# Side-chain replacements in a minibinder against a bacterial heavy metal transporter

The binder covers a mostly helical surface of a bacterial heavy metal transporter, along with adjoining loops. This surface presents cysteines beside a histidine, an aromatic stretch with tryptophan and tyrosine, and several charged side chains.

Target sequence, possibly a single domain of the transporter: MESVTLRVPNISCGHCVKTIQRVVLDEVPGVATVSGDHETKTVTITFDAPATLDAIVATMTEWNYAPDR

Starting minibinder, 85 residues: SLSNREKRRIIRRIKRIAERIVRLIERYIRRNPEVSREARRFFRQDKRFLRQMLRRAERRAESPRRVARMAARVLGNMIEAVIFP

Modelled complex:
């Protein structure tokens, strides 16, 4: 089980966090949890295979929430 | 299998339907001043994304079924944000 915290500049409120949660959990098999903090514009994601960081980042980017680097 | 011309035609139909729904949400917001500043900001952000995504999808002749599913999700998020603050 891996864990990553990503900064996401396009987060502006709790609805943004909800969107990220829904799309990542729905589209990236192997993601276990997605939590976020719209005040710090961060999300924390836990995952195992087959999920990869690249797949998580690609999905977030497709949905307008590209994380920093 | 659909040609790129056929895919673009279907995506243009999706764009027309999506735009009508956006206008209905805008009318709701105008009639309901209690809709929060945060919900309005989220709506504007997702409206911009929706339009950009649909324009890109048409240009690229993307899968119309996937485009429809994405548009429906974005519109649903917008409705949820303005109805359930």
């Amino acid at each position: 089980m891996e864990s990553v915290t990503l900064r996401v500049p396009n987060i502006s409120c709790g609805h943004c966090v909800k969107t990220i949660q829904r799309v990542v959990l729905d589209e990236v098999p192997g993601v276990a949890t997605v939590s976020g903090d719209h005040e710090t514009k961060t999300v924390t994601i836990t995952f195992d295979a087959p999920a990869t960081l690249d797949a998580i980042v690609a999905t977030m980017t497709e949905w307008n929430y590209a994380p920093d680097r | 299998s659909l040609s790129n011309r056929e895919k673009r035609r279907i995506i243009r139909r999706i764009k027309r339907i999506a735009e009508r729904i956006v206008r209905l949400i805008e009318r709701y917001i105008r009639r309901n001043p209690e809709v929060s500043r945060e919900a309005r900001r989220f709506f504007r952000q997702d409206k911009r994304f929706l339009r950009q995504m649909l324009r890109r999808a048409e240009r690229r002749a993307e899968s119309p079924r996937r485009v429809a599913r994405m548009a429906a999700r974005v519109l649903g998020n917008m409705i949820e944000a303005v109805i359930f603050p």

All structures and effects described here come from computation, and none is measured by experiment.

The starting binder meets the target with its second and third helices. From helix 2, E38 and F42 lie against the region around target C13, Q45 hydrogen-bonds to target N10 and Y65, and F49 rests on target E62, W63 and N64. From helix 3, M70, R73 and V74 gather around target W63, while N77 reaches target T19 and A81 meets target H15. Binder R66, R73 and E80 form salt bridges. Each design is built on the best one so far and compared with it. That reference is initially the starting binder.

## 1. F42L and V74A

F42L with V74A probably impairs binding, and the predicted loss is large. In the reference, F42 on binder helix 2 lies against target C13, H15 and C16, and V74 on helix 3 rests on target W63. The new design cannot be placed on the target with confidence, so its contacts are unknown. Both replacements shrink a hydrophobic side chain and may leave gaps, but their effects cannot be separated here. Neither is kept.

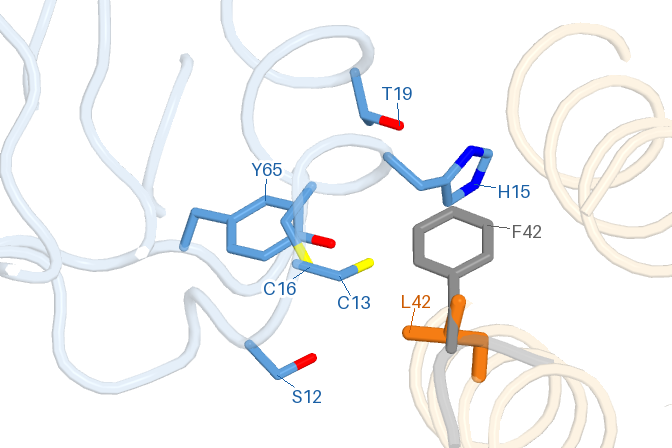
Binder F42L near target C13, H15 and C16, with the old side chain in gray, the new one in orange and target residues in blue. The close-ups each come from a single predicted structure, whose polar contacts are dashed; only those that persist from model to model count as bonds in the text.

## 2. R41E

R41E appears to have essentially no effect on predicted binding. R41, on binder helix 2, only grazes target S12, and the glutamate makes no lasting contact. The position seems too peripheral for a charge reversal to matter. The starting binder remains the reference.

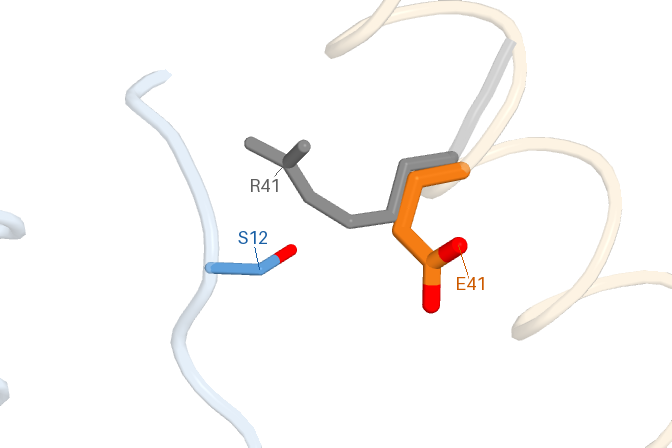
Binder R41E beside target S12.

## 3. V74I

V74I is predicted to make the binder bind the target better. The valine on binder helix 3 sits against target W63, whereas the isoleucine only brushes it, and binder M70 loses its contact with target E62. These contacts do not explain the gain. Isoleucine is a little larger and generally suits a helix better than valine, which might contribute. V74I is carried forward in the new reference.

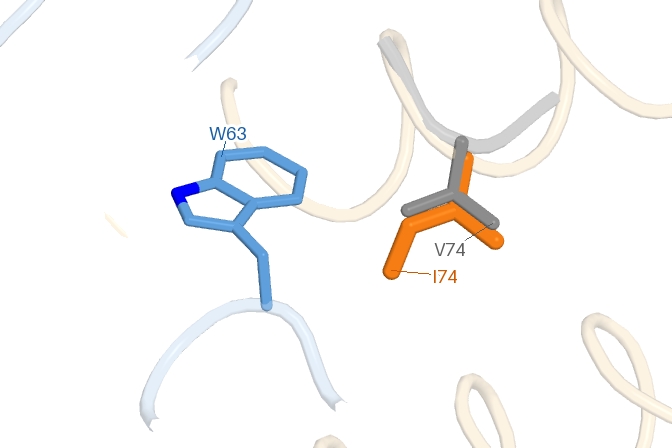
Binder V74I beside target W63.

## 4. A81S

With A81S in place, the binder is predicted to fall far short of the reference. Alanine and serine at this helix 3 position both lie against target H15, so no lost contact accounts for the drop. One possibility is that the added hydroxyl gives up water without finding a hydrogen-bond partner in the interface. A81 stays.

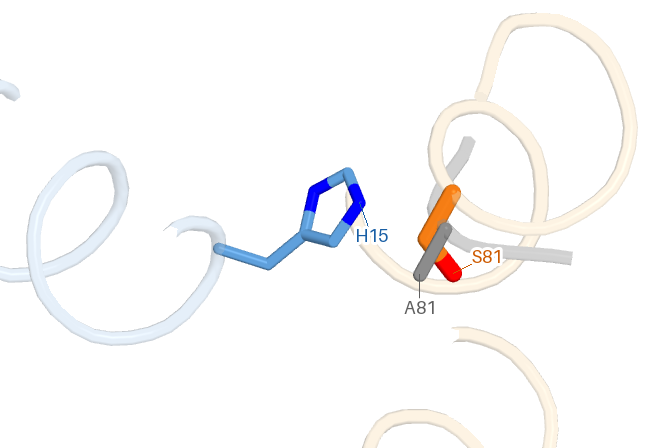
Binder A81S beside target H15.

## 5. D46E

With D46E in place, computed binding is stronger than for the reference. The aspartate on binder helix 2 hardly reaches target Y65, while the glutamate hydrogen-bonds to it. The charge is unchanged, so the extra methylene probably supplies the reach that the carboxylate needs. The hydrogen bond from binder N77 to target T19, seen in the starting complex, also reappears. The reference now carries V74I and D46E.

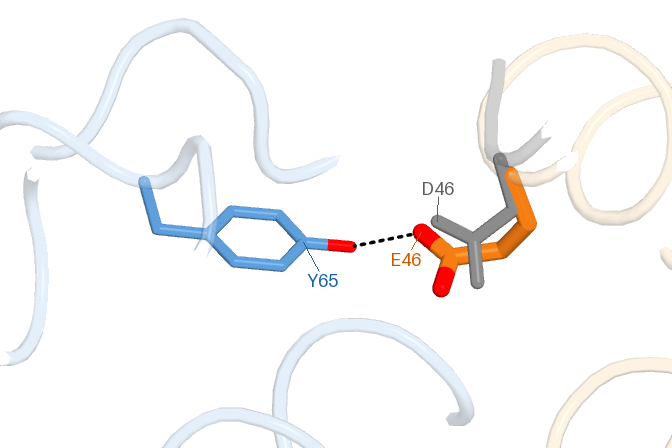
Binder D46E beside target Y65.

## 6. F49H

The F49H design is assessed here, and its predicted binding is far weaker than that of the reference. F49 on binder helix 2 covers target W63 and N64, and with histidine no reliable arrangement of the complex emerges. The smaller, more polar ring is likely a poorer partner for the tryptophan surface. F49 is retained.

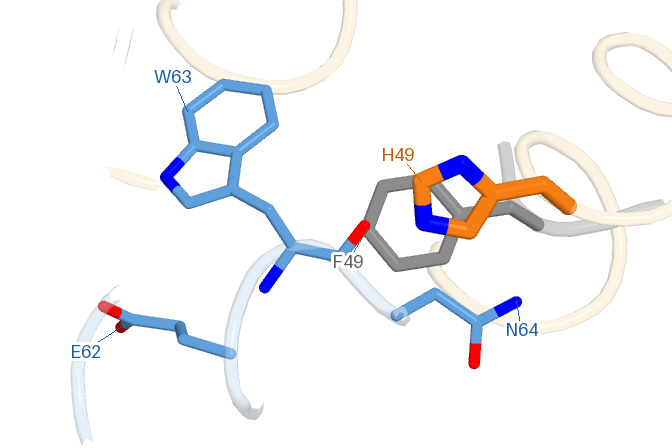
Binder F49H near target E62, W63 and N64.

## 7. K15R

K15R probably makes no difference to binding, according to the prediction. The position lies on binder helix 1, and neither lysine nor arginine holds a contact with the target. A replacement that keeps the charge and lies outside the interface would be expected to change little. It is not carried forward.

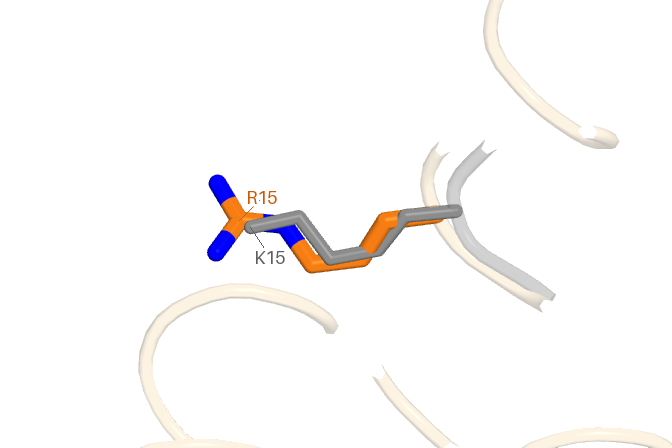
Binder K15R, with no target residue near enough to be drawn.

## 8. E46K and R73I

E46K with R73I appears to impair modelled binding severely. In the reference, binder E46 hydrogen-bonds to target Y65. R73 on binder helix 3 lies along target V23 and W63 and forms a salt bridge with target D26. The new design yields no trustworthy complex.

Lysine cannot accept a hydrogen bond as glutamate does, and isoleucine has neither the reach nor the charge of arginine. Either replacement, or both, could be responsible, and both are dropped.

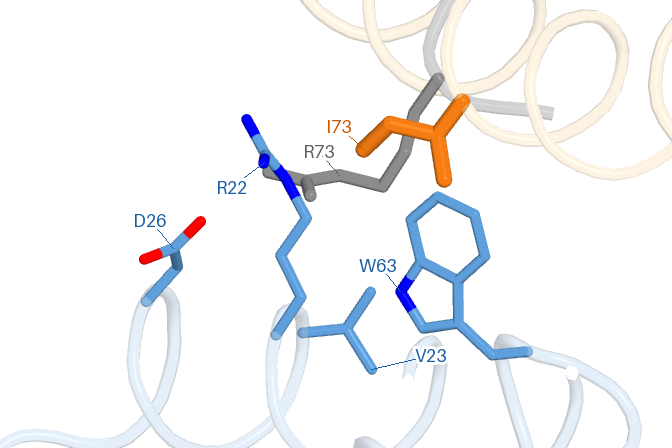
Binder R73I near target R22, V23, D26 and W63.

## 9. S63D and N77A

Together, S63D and N77A are predicted to make the binder bind better. Binder position 63 sits in a loop and has no persistent target contact as either serine or aspartate. On binder helix 3, N77 hydrogen-bonds to target T19 and R22, while the alanine only skims T19.

The design therefore improves despite losing hydrogen bonds. Those bonds may do little to repay the cost of stripping water from the amide, and alanine favors a helix much more than asparagine does. The aspartate might also help within the binder's loop, so neither replacement can take the credit alone. Both join V74I and D46E in the reference.

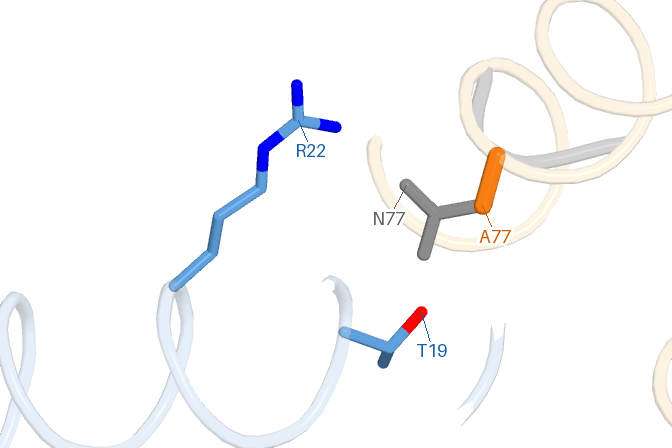
Binder N77A near target T19 and R22.

## 10. Q45R and E46D

With Q45R and E46D in place, the binder is expected to underperform the reference by a wide margin. Q45 on binder helix 2 hydrogen-bonds to target Y65 and to the backbone of target N10. Arginine keeps the backbone bond but exchanges Y65 for target S12. Next to it, shortening binder E46 to aspartate reduces its hydrogen bond with Y65 to a glancing contact.

Neither position now bonds to the tyrosine, a plausible cause of the loss that agrees with design 5. The share due to Q45R is unresolved, and the reference stands.

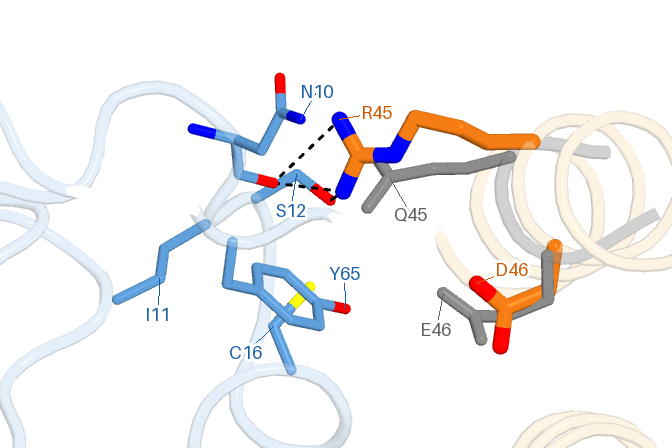
Binder Q45R and E46D near target N10, S12 and Y65.

## 11. F49Q

With F49Q in place, predicted binding is much weaker than for the reference. The phenyl ring that rests on target W63 and N64 gives way to a flexible amide, and the binder's position on the target becomes uncertain. As with histidine, the result suggests that a polar side chain cannot stand in for a broad nonpolar face here. The replacement is discarded.

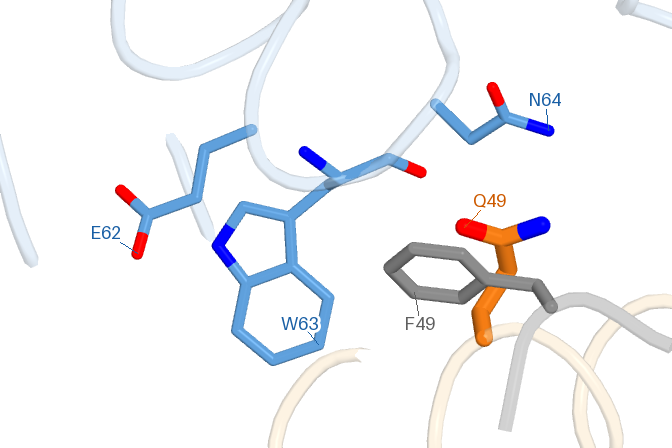
Binder F49Q near target E62, W63 and N64.

## 12. F42Y

For the F42Y design, computed binding is far weaker than that of the reference. Tyrosine keeps the phenylalanine's contacts with target C13, H15 and C16 and adds a hydrogen bond to target T19, so the contacts alone do not explain the decline. The hydroxyl may be costly to bury, or it may nudge the ring out of its best fit. Binder F42 stays.

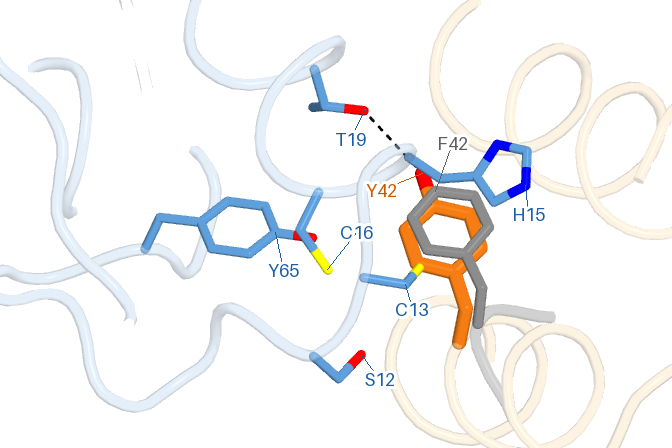
Binder F42Y near target C13, H15, C16 and T19.

## 13. F49Y

F49Y probably impairs binding, with a large drop in the prediction. The ring still lies on target W63 and N64, and the tyrosine gains a hydrogen bond to the backbone of target E62. Again the contacts offer no direct explanation. Histidine, glutamine and tyrosine all alter the shape and add polarity at binder position 49, which suggests a site closely matched to a plain phenyl ring. The reference is unchanged.

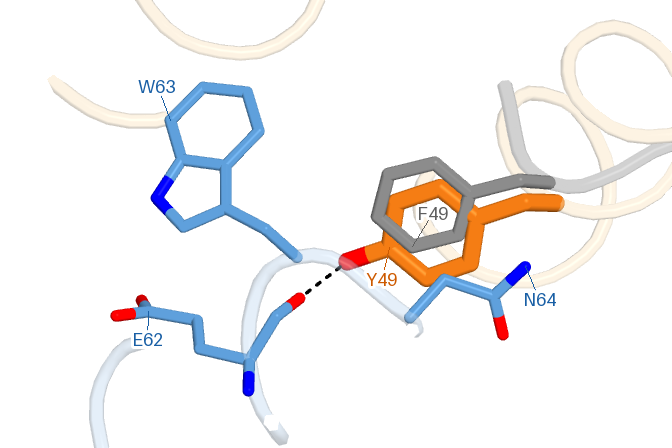
Binder F49Y near target E62, W63 and N64.

## 14. F42L

F42L on its own appears to weaken predicted binding sharply. Phenylalanine spans target C13, H15 and C16, while the leucine design has no dependable placement. This replacement could thus account for the result of design 1, although the background differs and V74A remains untested alone. Leucine keeps the hydrophobicity and tyrosine keeps the ring, yet both fare poorly, so the site seems to need a side chain that is both flat and nonpolar. F42L is not kept.

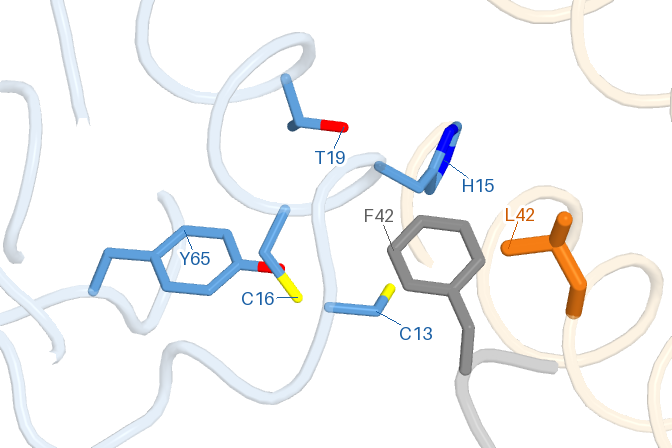
Binder F42L near target C13, H15, C16, T19 and Y65.

## 15. R66L

R66L is predicted to make the binder bind the target much worse. R66 on binder helix 3 forms salt bridges with target E27 and E62, and leucine has no sustained contact with the target. Binder R69 picks up a salt bridge to E27, but this apparently does not compensate. The acidic patch likely favors a long, positive side chain placed where it can reach both glutamates. R66 is retained.

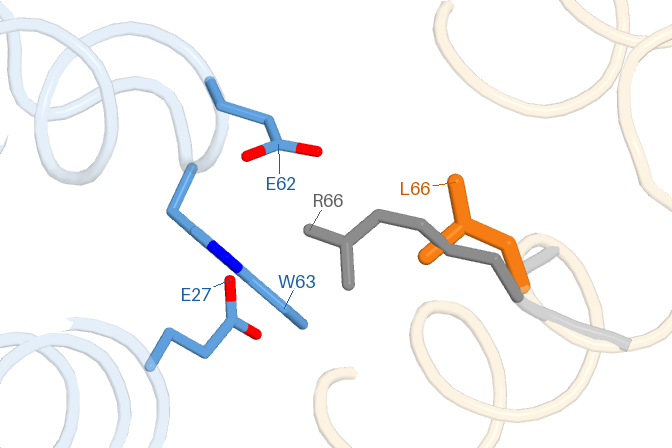
Binder R66L near target E27, E62 and W63.

## 16. F49L and E80S

With F49L and E80S in place, the binder is modelled as far inferior to the reference. Before the replacements, binder F49 covers target W63 and N64, and E80 on binder helix 3 forms a salt bridge with target R22. Afterwards, the complex is too uncertain for contacts to be read. Leucine lacks the aromatic face and serine lacks the charge. The sensitivity of position 49 makes F49L a suspect, but neither replacement is tested alone. Both are left behind.

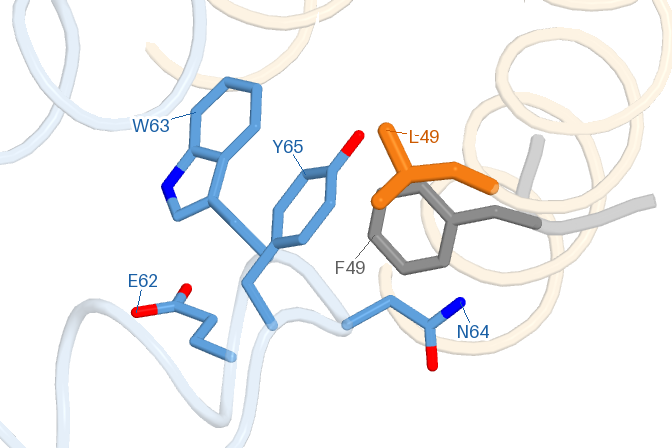
Binder F49L near target E62, W63, N64 and Y65.

## 17. Q45H

With Q45H in place, predicted binding is far weaker than for the reference. The binder's glutamine links target Y65 and the backbone of target N10 through hydrogen bonds, whereas histidine merely leans on Y65. The rigid ring probably cannot put its polar atoms where the amide does. The arginine of design 10 also loses the bond to Y65, consistent with a need for glutamine's geometry. Q45 stays.

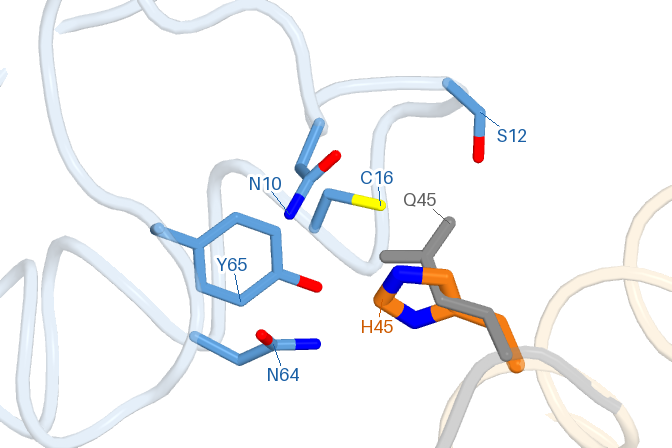
Binder Q45H near target N10, S12 and Y65.

## The final binder

The best overall is design 9, which carries D46E, S63D, V74I and N77A. Its predicted binding is far better than that of the starting binder, and its interface is modelled with confidence.

Final sequence: SLSNREKRRIIRRIKRIAERIVRLIERYIRRNPEVSREARRFFRQEKRFLRQMLRRAERRAEDPRRVARMAARILGAMIEAVIFP

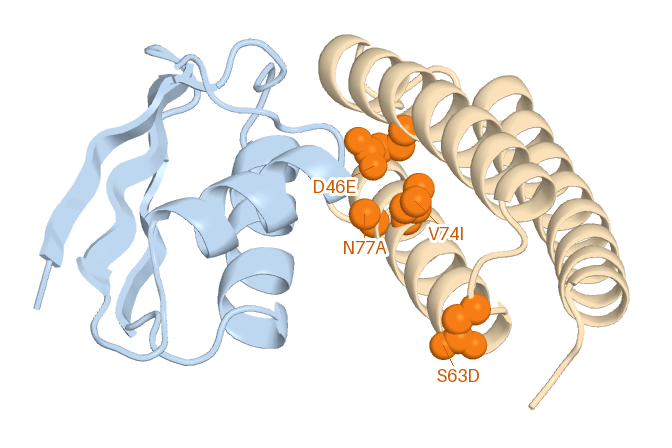
The whole final complex, with the target in pale blue, the binder in pale orange and side chains that differ from the start as orange spheres.

## What this target wants from a binder

The predictions favor phenylalanine at binder positions 42 and 49, the first against target C13, H15 and C16 and the second against target W63 and N64. Between them on helix 2, they favor polar side chains of suitable reach: glutamine at 45 for target Y65 and the N10 backbone, and glutamate over aspartate at 46 for Y65.

On binder helix 3, they favor arginine at 66 facing target E27 and E62, isoleucine over valine at 74 beside target W63, and alanine over serine at 81 against target H15. Alanine at binder position 77 is favored in combination with aspartate at 63. The final model also places binder E38 on target C13, M70 on target E62 and W63, R73 across target V23, W63 and D26, and E80 opposite target R22, though no design isolates their contributions.

The predictions argue against shrinking either phenylalanine or making it more polar, removing the positive charge at binder position 66, or giving up hydrogen bonds to target Y65. They also caution against judging a replacement by an added hydrogen bond alone. Such a bond accompanies a predicted gain when an already polar side chain is lengthened, as in D46E, but a large predicted loss when either phenylalanine becomes tyrosine.